Student: A binder for this site faces a mixed surface: greasy and aromatic side chains lie beside acidic and basic ones, so it has to bury oil without stranding charge. The target is AcrR, a DNA-binding transcriptional repressor from Micrococcaceae, and the binder is a 64-residue helical miniprotein.
Target: MRADARANRQDLLAAAGRLIATQGAAMSLRGVAQEAGVGVGTLYRHFPTRRDLLDAVLEDVVARTGGILQAFLDGAGGAEHGGGAEARWRRLAEDLGAVNLASLAAARDDFDPADRPPEALIAEAERVILELADQVVAEARRAGLVGPDVTGADYLFGLLMVTRSPECALPGHGPDQQTWLLGTYLRGLRP
Starting binder: MSKEELMERMMKLFARILKKEFGASEEEIEKAYEFADSLGPKNPIDYFSPVMQYAFRYFREKRS

Computed backbone of the complex, before any changes:
């Protein structure tokens, strides 16, 4: 009962994230409901307006991004059991790339102003995420994975740009290109 | 950070990466960004995300 309603909300947020990644501001509420396999009426009960949906998508993406960054900070011991610092660093970048933060950021200015999350909400989300990213980069620097001049903002924005949706890739794009771009980016960050 | 500031930081970051990984000259980097400019999206994420991925592939093909 309550678990079913929560599952529908999470399914709608995941579907919205995927449609923003592929359609940007052209994403429609009907399309989101269809992608999630949920009735349009159910969508409107969760998200009465397009703004309500987009605010919730922002909050979800920020929470997941922050959780990934915080888990990296908390899980230093995991490197001792599951691989070296370099493997942990690569896994972090892969997990961050999968969140679709870049697609949301890219689409943001193309939404009608009335539909966009308020500037104050966006600014607070940025502040929180970049503060965590600075801590993550400081830890990675101690492990020799990042040069002295790379900030958390440099790392995160550069990562978002290299992991952006496949629709920006040339014909023949596939996992090999994404793997190569990410590997080249991470090697380039080293001292 | 402004759109202009973000663009400037990312151009510098990726230029360092291109120099380090591919031995790119200042002139090659400048030409790569001029080529990327010709493709033309308007904001930093729309401008840099697809354009920088394309620039990485340009140097991969020329130098790898």
């Amino acid at each position: 009962m309550r678990a079913d309603a929560r599952a529908n909300r999470q399914d709608l947020l995941a579907a919205a994230g995927r449609l923003i990644a592929t359609q940007g501001a052209a994403m429609s509420l009907r399309g989101v409901a269809q992608e999630a396999g949920v009735g349009v009426g159910t969508l409107y009960r969760h998200f009465p307006t397009r703004r309500d949906l987009l605010d919730a998508v922002l909050e979800d993406v920020v929470a997941r991004t922050g959780g990934i960054l915080q888990a990296f900070l908390d899980g230093a011991g995991g490197a001792e059991h599951g691989g070296g610092a370099e493997a942990r660093w690569r896994r972090l970048a892969e997990d961050l790339g999968a969140v679709n933060l870049a697609s949301l950021a890219a689409a943001r200015d193309d939404f009608d102003p009335a539909d966009r999350p308020p500037e104050a909400l966006i600014a607070e989300a940025e502040r929180v995420i970049l503060e965590l990213a600075d801590q993550v980069v400081a830890e990675a620097r101690r492990a020799g994975l990042v040069g002295p001049d790379v900030t958390g903002a440099d790392y995160l924005f550069g990562l978002l740009m290299v992991t952006r949706s496949p629709e920006c890739a040339l014909p023949g794009h596939g996992p090999d290109q994404q793997t190569w771009l990410l590997g080249t980016y991470l090697r380039g960050l080293r001292p | 950070m402004s759109k202009e500031e973000l663009m400037e930081r990312m151009m510098k970051l990726f230029a360092r990466i291109l120099k380090k990984e591919f031995g790119a000259s200042e002139e090659e980097i400048e030409k790569a960004y001029e080529f990327a400019d010709s493709l033309g999206p308007k904001n930093p994420i729309d401008y840099f995300s697809p354009v920088m991925q394309y620039a990485f592939r340009y140097f991969r093909e020329k130098r790898s």

Tutor: The target's greasy part includes Phe157, Met161, Trp180, Leu181, Tyr185 and Leu189. Around it sit the acids Asp109 and Asp154 and the bases Arg164 and Arg187. The binder lays helix 1 and helix 3 across this surface, with a loop before helix 3 reaching Ala105 and Ala106. Everything we discuss, structures and outcomes alike, is a model's prediction that no experiment has checked.

Student: Start with helix 3, where the binder's Ser49 hydrogen-bonds to the backbone of the target's Met161 and packs on Arg164. Could p.Ser49Ala weaken the interaction?

Tutor: Unlikely; the prediction is that it strengthens it. That is surprising from the contacts, since Ala49 loses the hydrogen bond and only grazes Met161 and Val162. Perhaps a small apolar side chain suits this largely greasy patch better than a hydroxyl. Elsewhere, the binder's Leu13 gains packing on Leu189. The mutation is kept, so the baseline now carries Ala49.

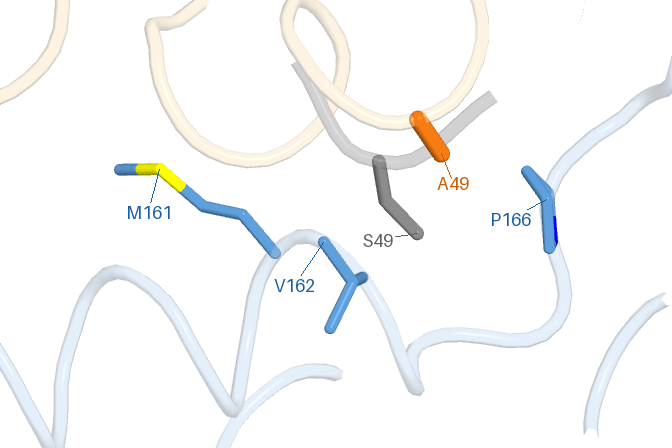
Close-up of p.Ser49Ala near the target's Met161, Val162 and Pro166, with the old side chain gray, the new one orange and the target blue. Dashes in these pictures mark polar contacts in a single prediction; the text counts only contacts that most of the models share.

Student: Next, helix 1. Leu6 of the binder packs on the target's Phe157 and Met161. Does p.Leu6Ile favour or disfavour binding?

Tutor: It is predicted to do neither. Ile6 still packs on Phe157 but gives up Met161. The two side chains are equally greasy and similar in size, which probably explains the small effect. The baseline stays as it was.

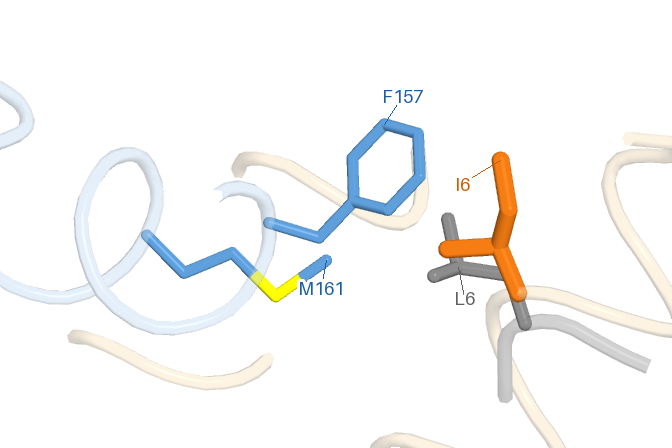
Close-up of p.Leu6Ile beside the target's Phe157 and Met161.

Student: One turn along, the binder's Met10 packs on Asp154, Phe157 and Met161. Does p.Met10Gln reduce affinity for the target?

Tutor: Yes, predicted affinity decreases. Gln10 gains hydrogen bonds to the backbone of Asp154 and Gly158 and keeps its packing on Phe157 and Met161, yet the variant still loses. A likely reason is that a polar amide is a poorer match than methionine for such greasy neighbours. The mutation is dropped.

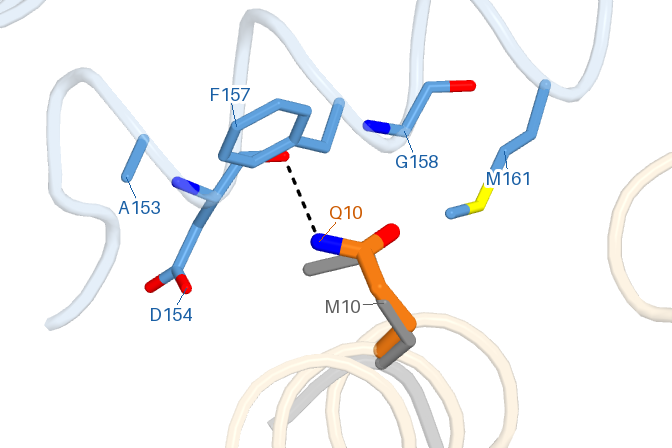
Close-up of p.Met10Gln among the target's Ala153, Asp154, Phe157, Gly158 and Met161.

Student: Now a triple variant: p.Leu13Val+p.Phe48Gly+p.Phe56Leu. Leu13 is on helix 1 and the two phenylalanines are on helix 3. Would it tend to improve or spoil binding?

Tutor: It tends to spoil it, and by a large predicted margin. Val13 keeps Asp154 but loses Leu189. Phe48 packs on Met161, whereas Gly48 hardly reaches it. Leu56 still packs on Trp180, as Phe56 does. Lost greasy surface is a reasonable suspect, but the three mutations came together, so none can be blamed alone. The baseline is unchanged.

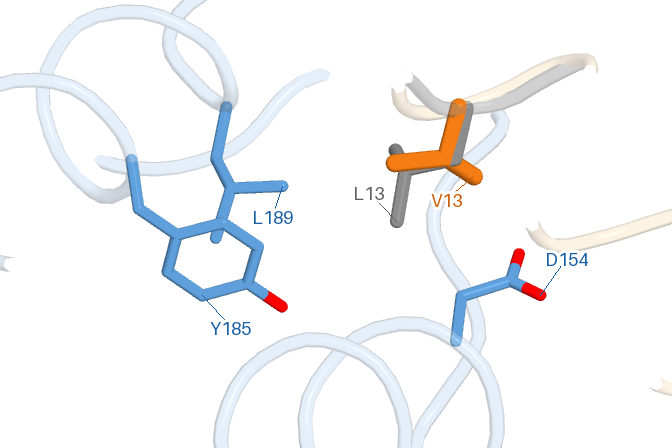
Close-up of p.Leu13Val near the target's Asp154, Tyr185 and Leu189.

Student: Towards the end of helix 1, the binder's Lys20 hydrogen-bonds to the backbone of Arg187 and packs on Gly188 and Arg190. Could p.Lys20Tyr weaken the interaction?

Tutor: Yes, it is predicted to weaken it. Tyr20 makes only slight contact with Gly188, and the hydrogen bond is gone. The aromatic ring apparently cannot replace lysine's long, flexible chain here. Lys20 stays.

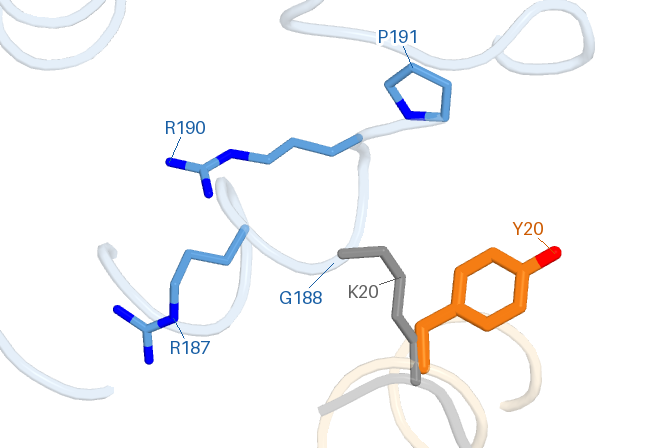
Close-up of p.Lys20Tyr near the target's Arg187, Gly188, Arg190 and Pro191.

Student: What about p.Leu13Tyr+p.Lys20Asp+p.Arg60Ile? Arg60, on helix 3, has no steady target contact in the baseline. Does this variant favour or disfavour binding?

Tutor: It is predicted to disfavour binding strongly. Tyr13 packs on Tyr185 and Leu189 but leaves Asp154, and Ile60 gains packing on Trp180. Asp20, however, has no steady contact at all. Losing Lys20 may well contribute, since the tyrosine variant there also does worse, but the shares cannot be separated. The baseline stands.

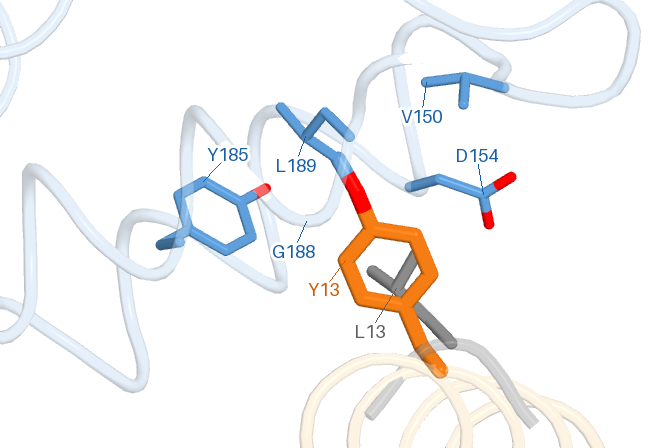
Close-up of p.Leu13Tyr near the target's Val150, Asp154, Tyr185, Gly188 and Leu189.

Student: Back to position 6, with a more flexible side chain: does p.Leu6Met reduce affinity?

Tutor: No, predicted affinity holds about steady. Met6 packs on Phe157 and Met161 just as Leu6 does. Some contacts elsewhere disappear, including the hydrogen bond from the binder's Arg16 to the backbone of Arg190, without a clear cost. Like isoleucine, methionine keeps the position greasy, which seems to be enough. It is not carried forward.

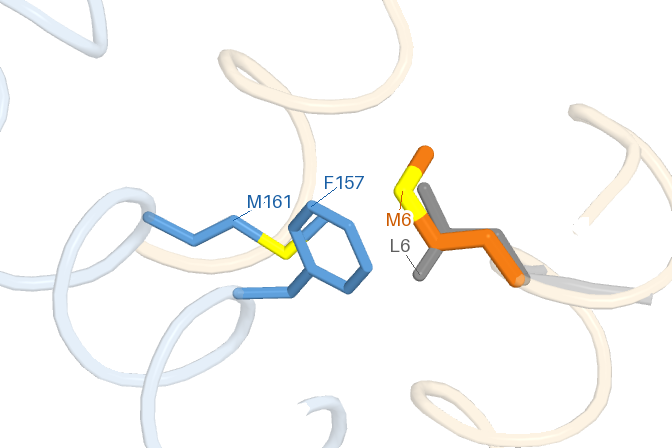
Close-up of p.Leu6Met beside the target's Phe157 and Met161.

Student: Then charges on helix 1: p.Arg9Ser+p.Arg16Lys+p.Glu21Lys. In the baseline, Arg9 forms a salt bridge with Asp154 and Glu21 forms one with Arg187. Does the variant tend to improve or spoil binding?

Tutor: It tends to spoil it, with a large predicted drop. Ser9 keeps only a hydrogen bond to Asp154, and Lys16 loses Arg16's hydrogen bond to the backbone of Arg190. Lys21 still packs on Thr184 but places a positive charge close to Arg187. Swapping attraction for repulsion is a plausible cause, though the mutations are not tested apart. All three are dropped.

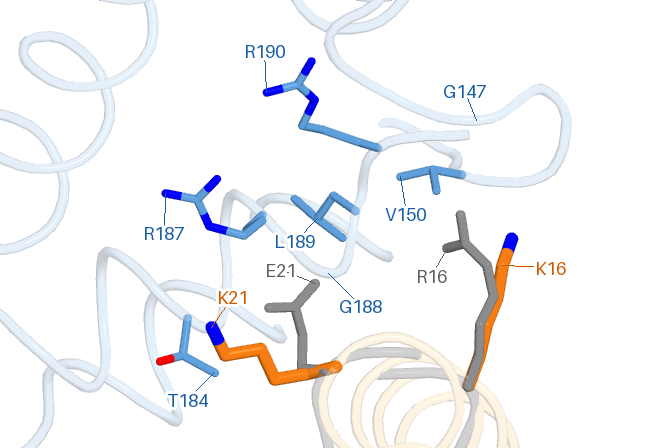
Close-up of p.Arg16Lys and p.Glu21Lys near the target's Gly147, Val150, Thr184, Arg187, Gly188, Leu189 and Arg190.

Student: Ile17, mid-helix 1, packs on the target's Tyr185 and Gly188. Could p.Ile17Phe weaken the interaction, or does a larger greasy group help?

Tutor: It likely weakens it, and the predicted loss is large. Phe17 keeps both contacts and adds Leu189, so more contact does not mean better binding here. Meanwhile the binder's Leu13 loses Leu189 and Arg16 loses its hydrogen bond to Arg190's backbone. The bulkier ring may crowd its neighbours. Ile17 remains.

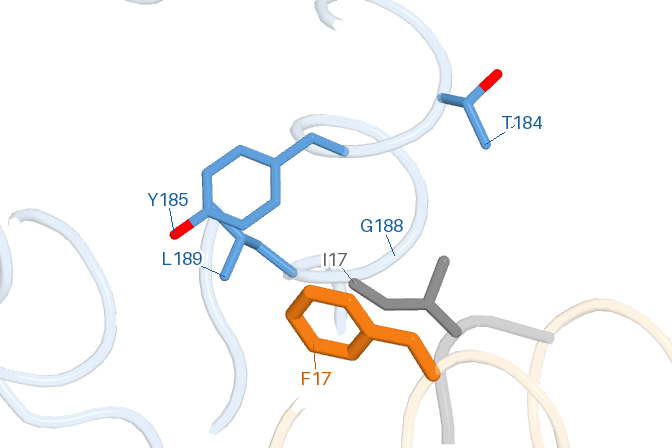
Close-up of p.Ile17Phe near the target's Thr184, Tyr185, Gly188 and Leu189.

Student: Another triple: p.Arg9Lys+p.Phe14Asn+p.Gln53Arg. Phe14 on helix 1 packs on Gly158, Val162 and Tyr185, while Gln53 on helix 3 packs on Cys168, Gln177 and Leu181. Is binding favoured or disfavoured?

Tutor: Strongly disfavoured, according to the prediction. Lys9 keeps the salt bridge with Asp154, but Asn14 has only a faint touch on Met161. Arg53 moves to Leu170 and the backbone of Pro171. The whole pose shifts, and the binder's Lys3 loses its salt bridge with Asp109. Replacing a large aromatic with a small polar group is a likely contributor, not a proven one. The baseline is kept.

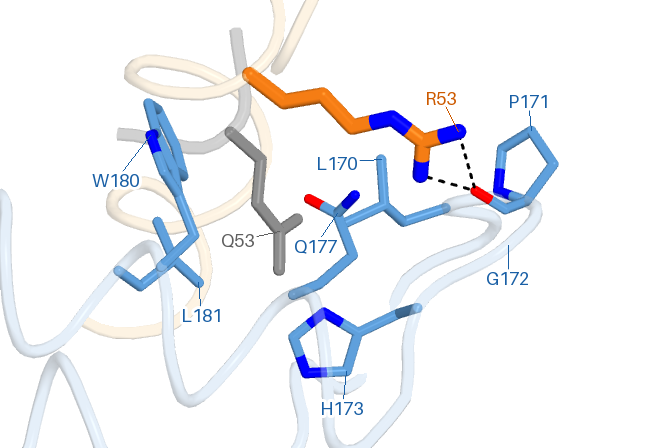
Close-up of p.Gln53Arg near the target's Leu170, Pro171, Gly172, His173, Gln177, Trp180 and Leu181.

Student: Phe35 is on the binder's helix 2 and packs on the target's Leu170. Does p.Phe35Trp reduce affinity?

Tutor: Yes, predicted affinity drops. Yet Trp35 packs on Leu170 just as Phe35 does, so the local contacts do not explain it. A few are lost further away, such as Ile45 on Ala102. Phe35 stays.

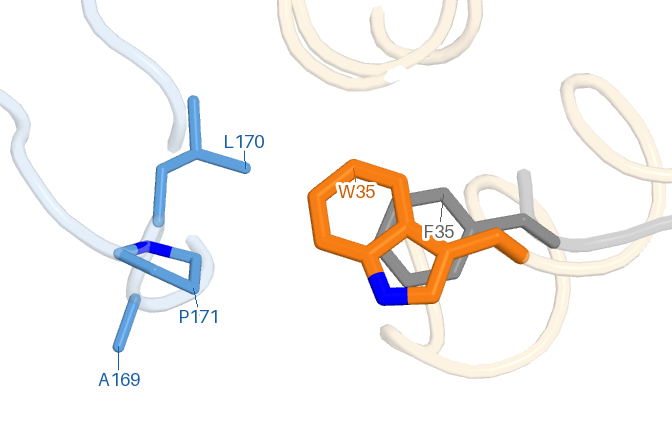
Close-up of p.Phe35Trp near the target's Ala169, Leu170 and Pro171.

Student: How about p.Arg16Val+p.Glu21Gln+p.Met52Gln? Met52, on helix 3, packs on Leu181 and Thr184. Improve or spoil?

Tutor: The variant tends to spoil binding, by prediction. Val16 has no steady contact. Gln21 keeps its packing but has a hydrogen bond to Arg187 in place of the salt bridge. Gln52 hardly meets Met161 and loses both of Met52's partners. The pose also shifts, so the damage cannot be assigned to one mutation; lost charge pairing and lost greasy packing are both candidates. None is kept.

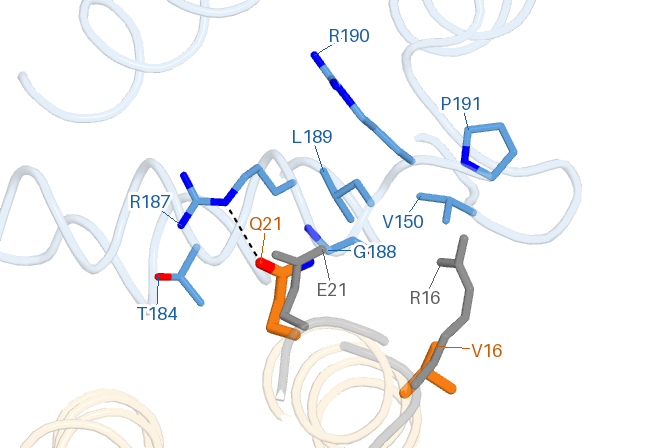
Close-up of p.Arg16Val and p.Glu21Gln near the target's Val150, Thr184, Arg187, Gly188, Leu189, Arg190 and Pro191.

Student: Now p.Leu6Ile+p.Pro44Val+p.Ala49Ile. Pro44 sits in the loop before helix 3 and, like Ala49, makes little contact. Could this variant weaken the interaction?

Tutor: Unlikely; it is predicted to strengthen it. Ile49 now packs on Arg164, Leu170, His173 and Leu181, and Val44 packs on Met161. Ile6 keeps Phe157 only. Since p.Leu6Ile alone is about neutral, the gain probably involves the added greasy contact at 44, 49 or both, but no variant separates them. All three mutations are carried forward in the new baseline.

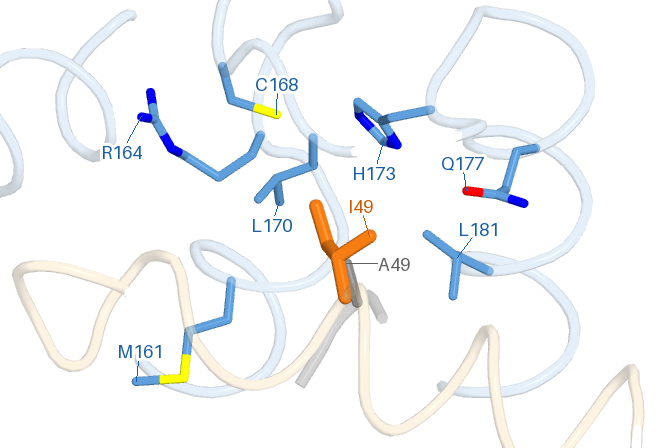
Close-up of p.Ala49Ile among the target's Met161, Arg164, Cys168, Leu170, His173, Gln177 and Leu181.

Student: On that baseline, Phe56 of helix 3 packs on Trp180. Does p.Phe56Leu favour or disfavour binding?

Tutor: Neither, by prediction. Leu56 also packs on Trp180, so a greasy side chain appears sufficient here, aromatic or not. The baseline keeps Phe56.

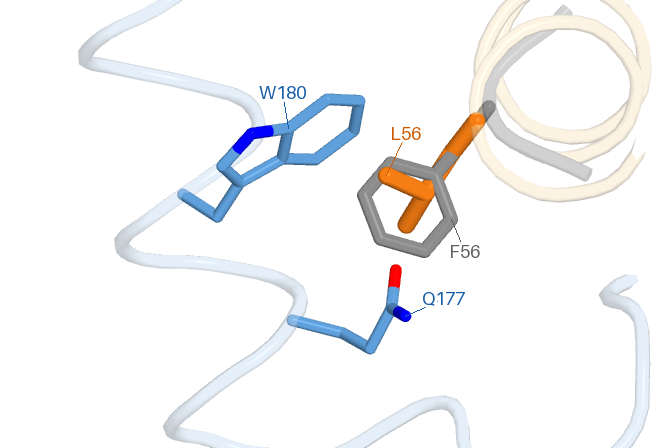
Close-up of p.Phe56Leu near the target's Gln177 and Trp180.

Student: And p.Leu39Phe+p.Asn43Leu+p.Ile45Val? Leu39, on helix 2, has no steady target contact. In the loop, Asn43 hydrogen-bonds to the backbone of Ala106, and Ile45 packs on Ala102, Ala105, Ala106, Met161 and Arg164. Does this reduce affinity?

Tutor: Yes, and the predicted decrease is large. Leu43 has no steady contact, Val45 only brushes Arg164, and Phe39 still touches nothing. The loop has largely lost its hold, perhaps partly because leucine cannot make asparagine's side-chain hydrogen bond. The three are not separated, and none is kept.

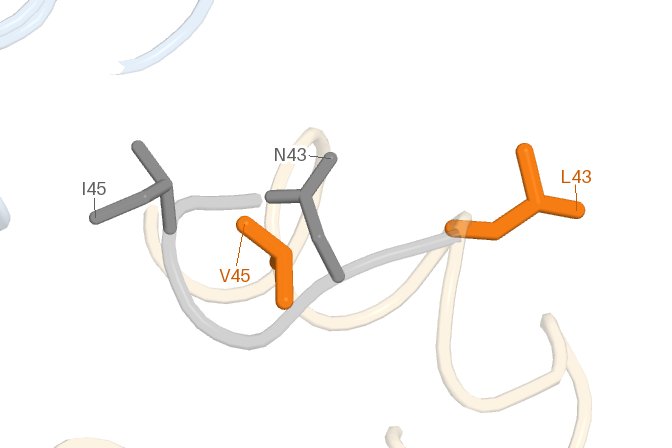
Close-up of p.Asn43Leu and p.Ile45Val, with the old binder laid onto the new pose and no target residue near enough to be drawn.

Student: So which design comes out best?

Tutor: The one carrying p.Leu6Ile+p.Pro44Val+p.Ser49Ile relative to the start. It is predicted to bind better than the starting binder, though whether it binds at all is unknown.
Final binder: MSKEEIMERMMKLFARILKKEFGASEEEIEKAYEFADSLGPKNVIDYFIPVMQYAFRYFREKRS

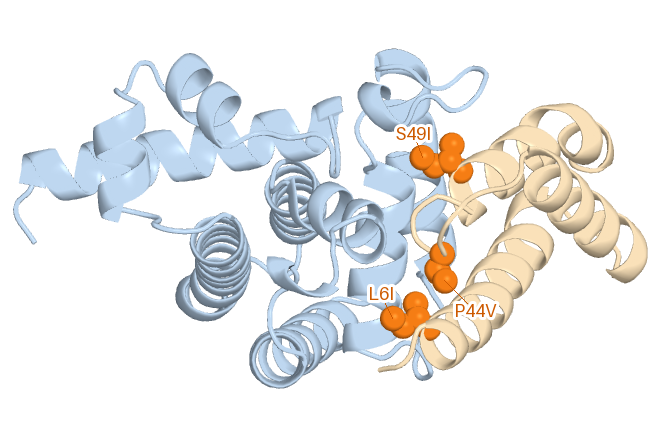
The whole final complex, with the target pale blue, the binder pale orange and the side chains that differ from the start shown as orange spheres.

Student: What does this target want from a binder, then?

Tutor: The predictions favor a greasy stripe along helix 1. Position 6 accepts leucine, isoleucine or methionine; position 10 prefers methionine to glutamine; position 17 prefers isoleucine to the larger phenylalanine. Leu13 and Phe14 pack well, but their replacements were only tried in groups.

Charges should face their opposites: Lys3 towards Asp109, Arg9 towards Asp154, Glu21 towards Arg187. Avoiding a positive charge at 21 is sensible, though that evidence comes from a combination. Lys20 is better kept than exchanged for tyrosine.

In the loop, Asn43 and Ile45 look worth keeping together, and Asp46 pairs with Arg164. On helix 3, position 49 favors apolar side chains: alanine does better than serine, and isoleucine does well alongside the changes at 6 and 44. Position 56 takes phenylalanine or leucine against Trp180. Above all, judge a mutation by what its neighbours lose as well as by what it gains.